Minibinder design against UPF0301 protein KDA60_08040

The target was UPF0301 protein KDA60_08040 from Planctomycetales, or possibly one domain of it.

Target sequence: MESLRGQLLIAAPQLADPNFRQAVVLRVEHNEDGALGLTLNRPLTTPLHELWQDIGGGSCPSEQPVFSGGPVEGPILCLHRQADVAESEVLPGVFFSGERQHLLDVVRDNRQPFNIYVGYAGWGAGQLEGELKLGGWLTVPATDDTIFRDDSTDLWDDVLRHKGRAILRDTLGIRDFPDEPEWN

Starting 68-residue minibinder: MSEEEIFKSLLKKLKKLKKKKGSDFLDEVIEKIEEVLEAMEESKDDEFRENVMNKIFFLINYFMYFFQ

Computed backbone of the complex, before any changes:
Amino acid sequence: MESLRGQLLIAAPQLADPNFRQAVVLRVEHNEDGALGLTLNRPLTTPLHELWQDIGGGSCPSEQPVFSGGPVEGPILCLHRQADVAESEVLPGVFFSGERQHLLDVVRDNRQPFNIYVGYAGWGAGQLEGELKLGGWLTVPATDDTIFRDDSTDLWDDVLRHKGRAILRDTLGIRDFPDEPEWN
Amino acid sequence: MSEEEIFKSLLKKLKKLKKKKGSDFLDEVIEKIEEVLEAMEESKDDEFRENVMNKIFFLINYFMYFFQ
């Protein structure tokens, strides 16, 4: 059983739950009480500056989108690179924050990449472990590139192909792969 | 339907896709899956068997998704 933060949960191709179909979820916390994750590839049409005004954060010139972090409504959360306002470190150099003052500082600084998430994915005690055993999710270590991408449209396809090729190589011993032009 | 029955159905679908596409790569993938399944049937390690089955289940769905 993997209990470490910083792993990606890749929705298996057959997973049909509309909340997670083709989702790539970063595991921010995972312990005996449950798990918390942020969906990396669900941008909303709301630009950050509109959200920022709505929550009293002042002006924000950024045109970047806000993300839906998951189906559990509530907080605004951030993945970012500013260690001095980090509440936890998810990967080397990638930090998580949710306290209002930390979010304000990250967005106002605006010198390093960050993403703002509304809502999150939550699992209760033992729930994620059960879903992993049933094959609903596959895991791979996250990288900085999977989090701070310019465009998350192809993220699920990219990580799925990478994992599929790894299984072909490591489990089946197949090392010669065809071109992938027709794969959607 | 049991996981075993679902797995057998998916493997049949992959074999049909291979015949339809005429792919040497899919021939190799299917052959290796069958070799690994035979080795798995001989193993007494339940954790190993479960891990291998999950990976093969993933691969079959991966190919069915991408080779439609």

The site centered on a helical stretch of the target from Trp156 to Leu172, flanked by loops carrying Pro13, Gln14, Ile174 and Trp183. The binder's third helix lay against Leu160, Gly164, Ile167 and Leu168, while its second helix covered Leu172 and Ile174. All structures and outcomes here were computed, so they are plausible but untested predictions.

Each variant was built on and compared with the template, the best design up to that point. Mutations are always in the binder, and the residues they contact belong to the target.

Variant 1. The calculation favored p.Phe66Leu, and it became the template. Near the end of the third helix, Phe66 had rested on Leu160 and Arg161, whereas leucine met Trp183. Binder Phe25 also reached Leu168. The smaller hydrophobic side chain may have fitted this edge more easily.

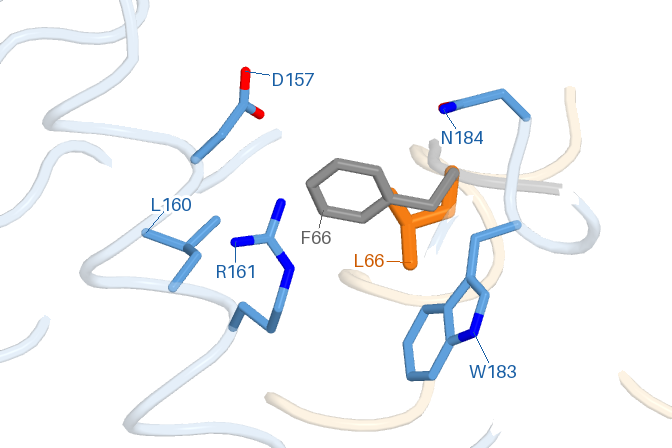
The p.Phe66Leu mutation near Leu160, Arg161 and Trp183, with the old side chain gray, the new one orange and target residues blue. Each close-up shows one of several predicted models, with close polar atoms joined by dashes; the text counts only contacts that most of the models share.

Variant 2. Together, p.Tyr62Arg and p.Phe67Ile ranked far worse. Tyr62 had lain against Leu160 and Arg161, hydrogen-bonding to the Arg161 backbone. Arginine kept that packing and bonded to the Pro181 backbone instead, but brought its positive charge close to Arg161. Ile67 lost the phenylalanine's contact with Trp183. Charge repulsion was a likely cost, although the mutations were not separated.

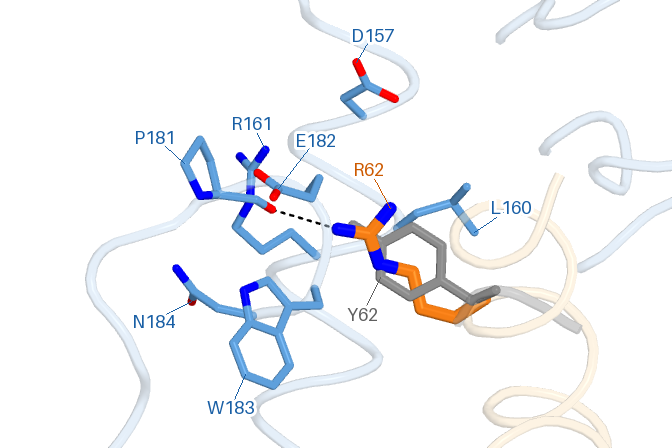
The p.Tyr62Arg mutation with target Leu160, Arg161 and Pro181.

Variant 3. Predicted affinity was far lower with p.Lys55Gly and p.Leu59Tyr. In the third helix, Lys55 had leaned on Ile167 and Leu59 on Gly164 and Leu168. The variant could not be placed reliably on the target. Glycine may have weakened the helix, or tyrosine may have been too bulky for the close approach at Gly164.

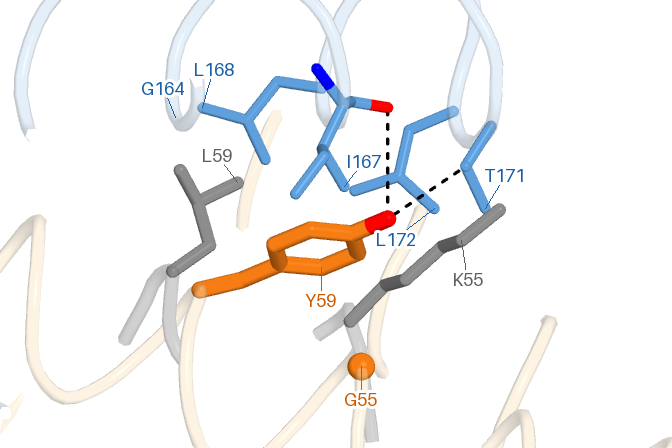
The p.Leu59Tyr and p.Lys55Gly mutations opposite target Gly164, Ile167 and Leu168.

Variant 4. The second-helix pair p.Phe25Leu and p.Glu28Gln left the ranking essentially unchanged, so the template stayed. Leu25 kept Trp183 and exchanged Leu168 and Pro178 for Phe177, while Gln28 touched Ile174 as glutamate had. This loop apparently accepted either hydrophobic residue and did not need the negative charge.

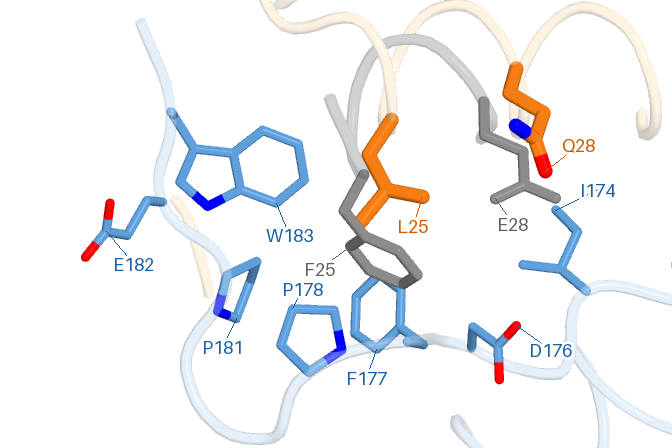
The p.Phe25Leu and p.Glu28Gln mutations beside target Ile174, Phe177, Pro178 and Trp183.

Variant 5. On its own, p.Phe58Val was inferior by the score. The ring, midway along the third helix, had spanned Leu138, Leu160, Lys163 and Ile167. Valine no longer reached Leu160, probably leaving this largely hydrophobic pocket underfilled. New contacts elsewhere did not compensate.

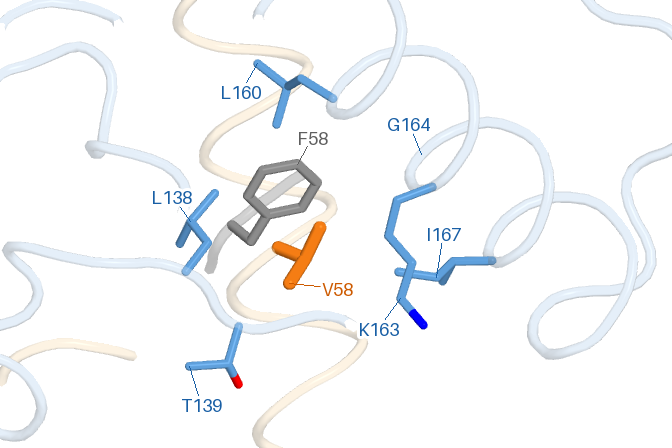
The p.Phe58Val mutation among target Leu138, Leu160, Lys163 and Ile167.

Variant 6. With p.Glu3Met and p.Tyr62Met, the design ranked better and replaced the template. Position 3, in the first helix, had no lasting target contact before or after. Met62 gave up the tyrosine's packing and hydrogen bond at Arg161, kept Leu160 and added Gly164 and Trp183. A flexible, nonpolar chain plausibly suited this surface, though a contribution from Met3 could not be excluded.

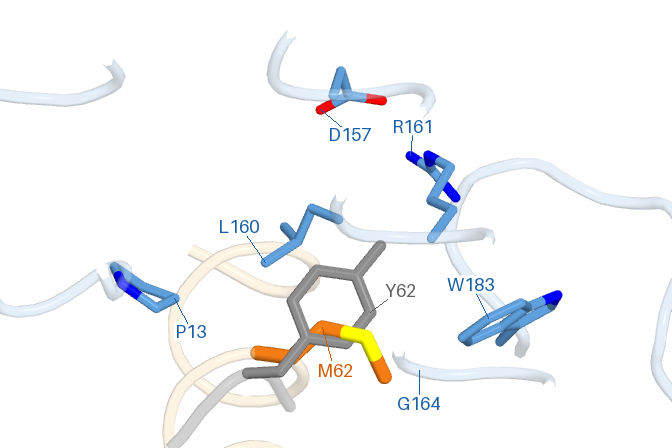
The p.Tyr62Met mutation with target Leu160, Arg161, Gly164 and Trp183.

Variant 7. The combination of p.Asn61His and p.Phe63Val was disfavored by the calculation. His61 still touched the target's Pro13 and Gln14 but lacked the asparagine's hydrogen bond to Gln14. Val63 fell short of Leu168 and Trp183, both of which the phenylalanine had covered. Either loss could have been responsible.

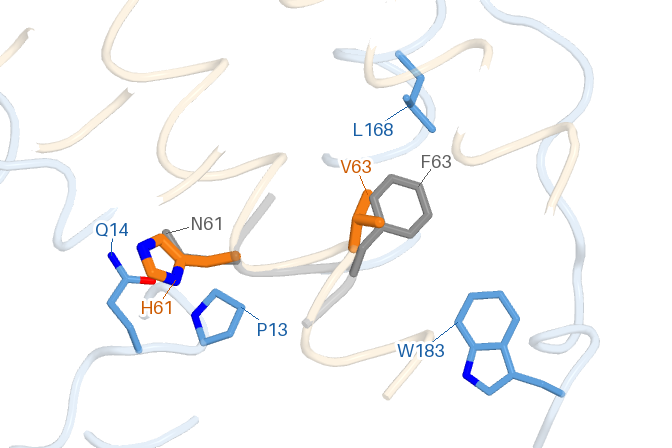
The p.Asn61His and p.Phe63Val mutations with target Pro13, Gln14, Leu168 and Trp183.

Variant 8. Predicted affinity was far higher with p.Glu50Leu and p.Phe57Arg, and both entered the template. Glu50, early in the third helix, had only grazed Lys133, whereas leucine settled against it. Phe57 had lacked a steady partner, but arginine hydrogen-bonded to the Leu134 backbone. Binder Asn54 also bonded to the Lys133 backbone and met Gly135. Exposed backbone here probably suited polar side chains, though neither mutation was tested alone.

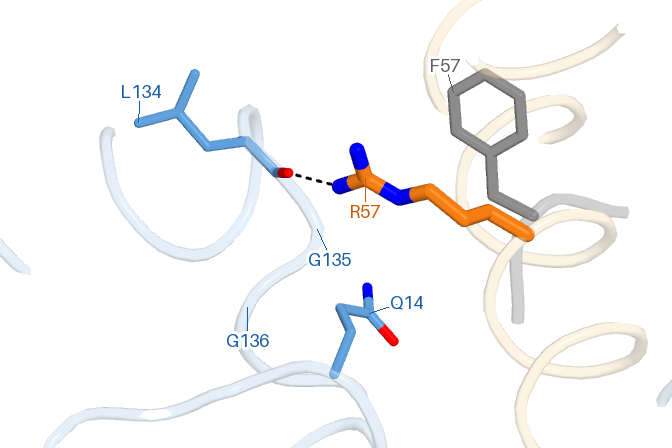
The p.Phe57Arg mutation near target Leu134 and Gly135.

Variant 9. The score was indifferent to p.Ser23Asn, which was not kept. Serine at this loop position made no steady contact and asparagine merely brushed Glu180, consistent with a place outside the main interface.

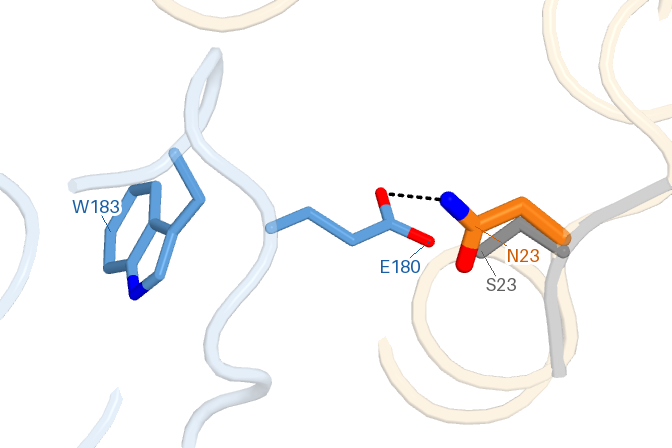
The p.Ser23Asn mutation near target Glu180 and Trp183.

Variant 10. Introducing p.Leu26Tyr and p.Lys55Tyr made the design rank far worse. Leu26, in the second helix, had scarcely reached Trp183, and Lys55 had lain on Ile167. No dependable binding arrangement emerged, so contacts could not explain the result. Either large ring might have crowded the interface or the binder's own fold.

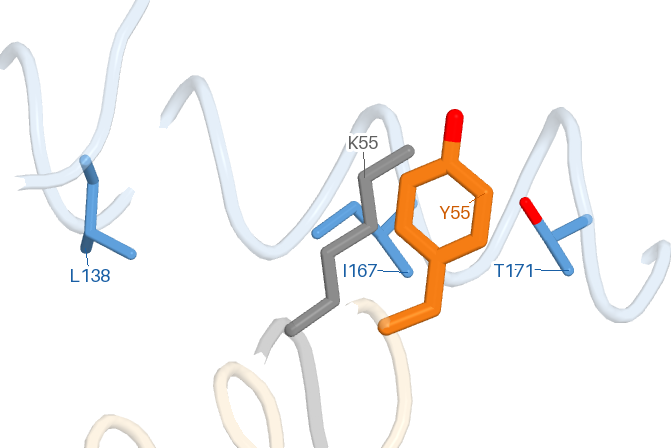
The p.Lys55Tyr mutation opposite target Ile167 and Thr171.

Variant 11. The calculation strongly disfavored p.Met62Glu. Methionine had covered Leu160 and Gly164, but glutamate left both and touched the target's Pro13. Binder Asn54 also lost its hold on Lys133 and Gly135. As arginine had also fared badly here, this position probably tolerated neither charge, despite the nearby Arg161.

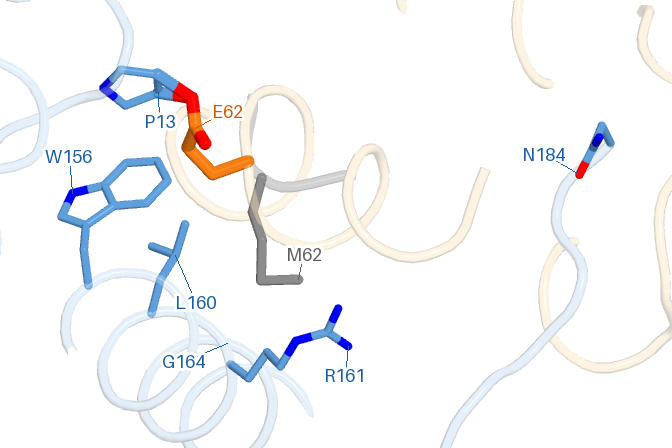
The p.Met62Glu mutation with target Pro13, Leu160, Arg161 and Gly164.

Variant 12. The pair p.Asn54His and p.Arg57Leu was far inferior by the score. His54 kept the Lys133 backbone bond, added one to Gly135 and packed more broadly than asparagine. However, Leu57 lost the arginine's bond to Leu134 and found no partner, while binder Phe58 slipped from the target's Ile10 and Ala12. The larger residue at 54 may have displaced the helix, or leucine may have suited the polar edge poorly.

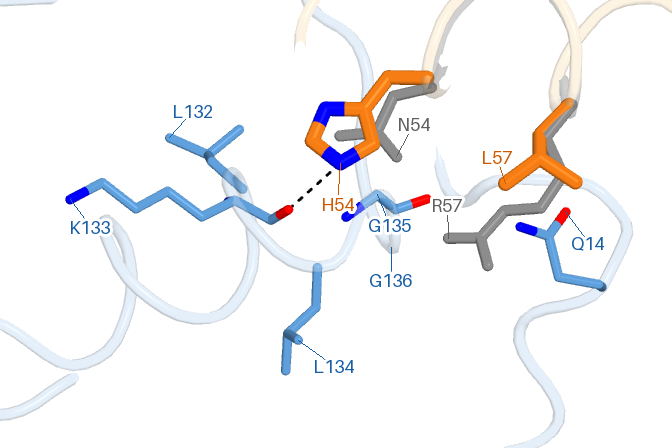
The p.Asn54His and p.Arg57Leu mutations beside target Lys133, Leu134 and Gly135.

Variant 13. Predicted affinity stayed about level with p.Ser23Asn and p.Leu50Asn, and the template was retained. Asn23 only skimmed Glu182. Asn50 replaced the leucine's packing on Lys133 with a hydrogen bond to its backbone, suggesting that either kind of contact would serve.

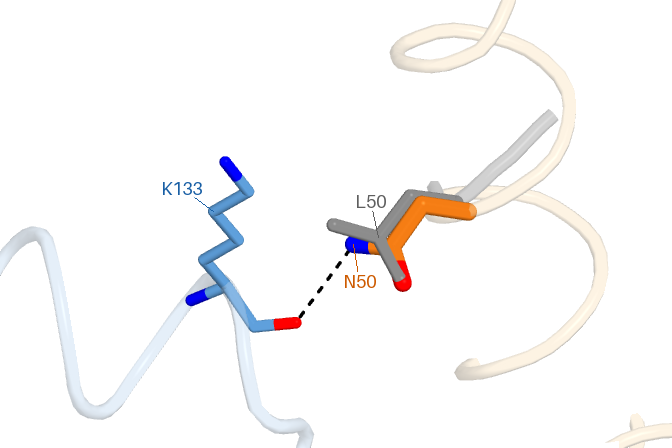
The p.Leu50Asn mutation next to target Lys133.

Variant 14. Combining p.Lys55His and p.Phe67Asn proved superior by the score, giving a new template. His55 preserved the lysine's packing on Ile167 and added a hydrogen bond to Thr171. Near the binder's C-terminus, Asn67 kept the phenylalanine's contact with Glu182 but released Trp183. The new bond may have helped, as may a polar residue beside glutamate.

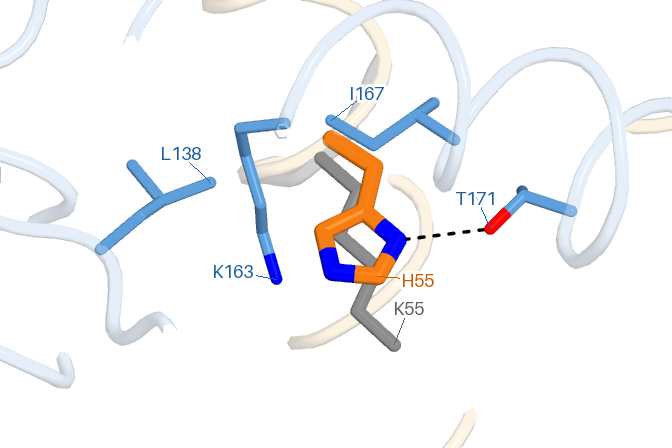
The p.Lys55His mutation with target Ile167 and Thr171.

Variant 15. With p.Asn54Val and p.Arg57His, the design ranked about the same, and neither was adopted. Val54 exchanged backbone bonds to Leu132 and Lys133 for packing on Leu138, while keeping Gly135. His57 dropped the Leu134 bond and lay against the target's Gln14, to which binder Asn61 no longer bonded. Packing apparently could stand in for these hydrogen bonds.

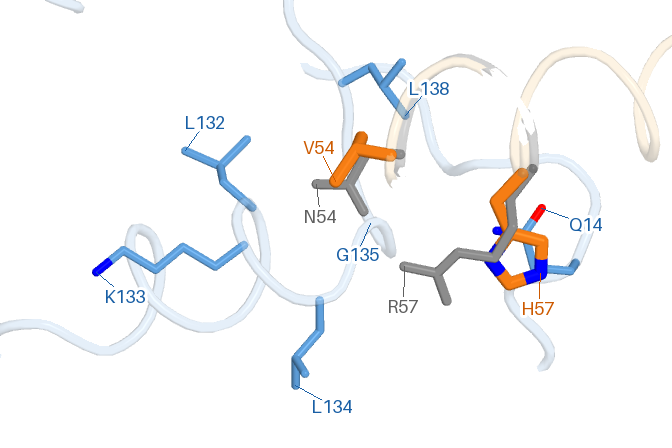
The p.Asn54Val and p.Arg57His mutations with target Gln14, Leu134, Gly135 and Leu138.

The best design was variant 14, which ranked far better than the start and had a confidently predicted interface. It carried p.Glu3Met, p.Glu50Leu, p.Lys55His, p.Phe57Arg, p.Tyr62Met, p.Phe66Leu and p.Phe67Asn.

Final sequence: MSMEEIFKSLLKKLKKLKKKKGSDFLDEVIEKIEEVLEAMEESKDDEFRLNVMNHIRFLINMFMYLNQ

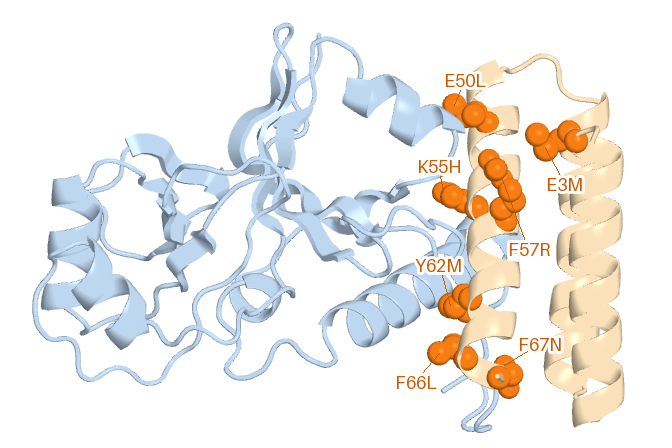
The final complex, with the target pale blue, the binder pale orange and side chains that differ from the start as orange spheres.

The predictions favored a hydrophobic center on the binder's third helix. It comprised a large ring at 58 between target Leu138, Leu160 and Ile167, leucine at 59 and methionine at 62 over Gly164, and phenylalanine at 63 against Leu168 and Trp183. Leucine was preferred to phenylalanine at 66. On the second helix, Phe25, Val29, Lys32 and Ile33 covered the target's Leu168, Leu172 and Ile174.

Around this center, the favored designs used polar side chains: histidine at 55 toward Thr171, arginine or histidine at 57, asparagine at 61 toward Gln14, and asparagine at 67. Positions 50 and 54 accepted asparagine or an aliphatic residue. The clearest things to avoid were a charge at 62 and a small residue at 58. Glycine or tyrosine at 55, tyrosine at 26 or 59, valine at 63, histidine at 54 or 61, leucine at 57 and isoleucine at 67 were also suspect, but were disfavored only as members of pairs.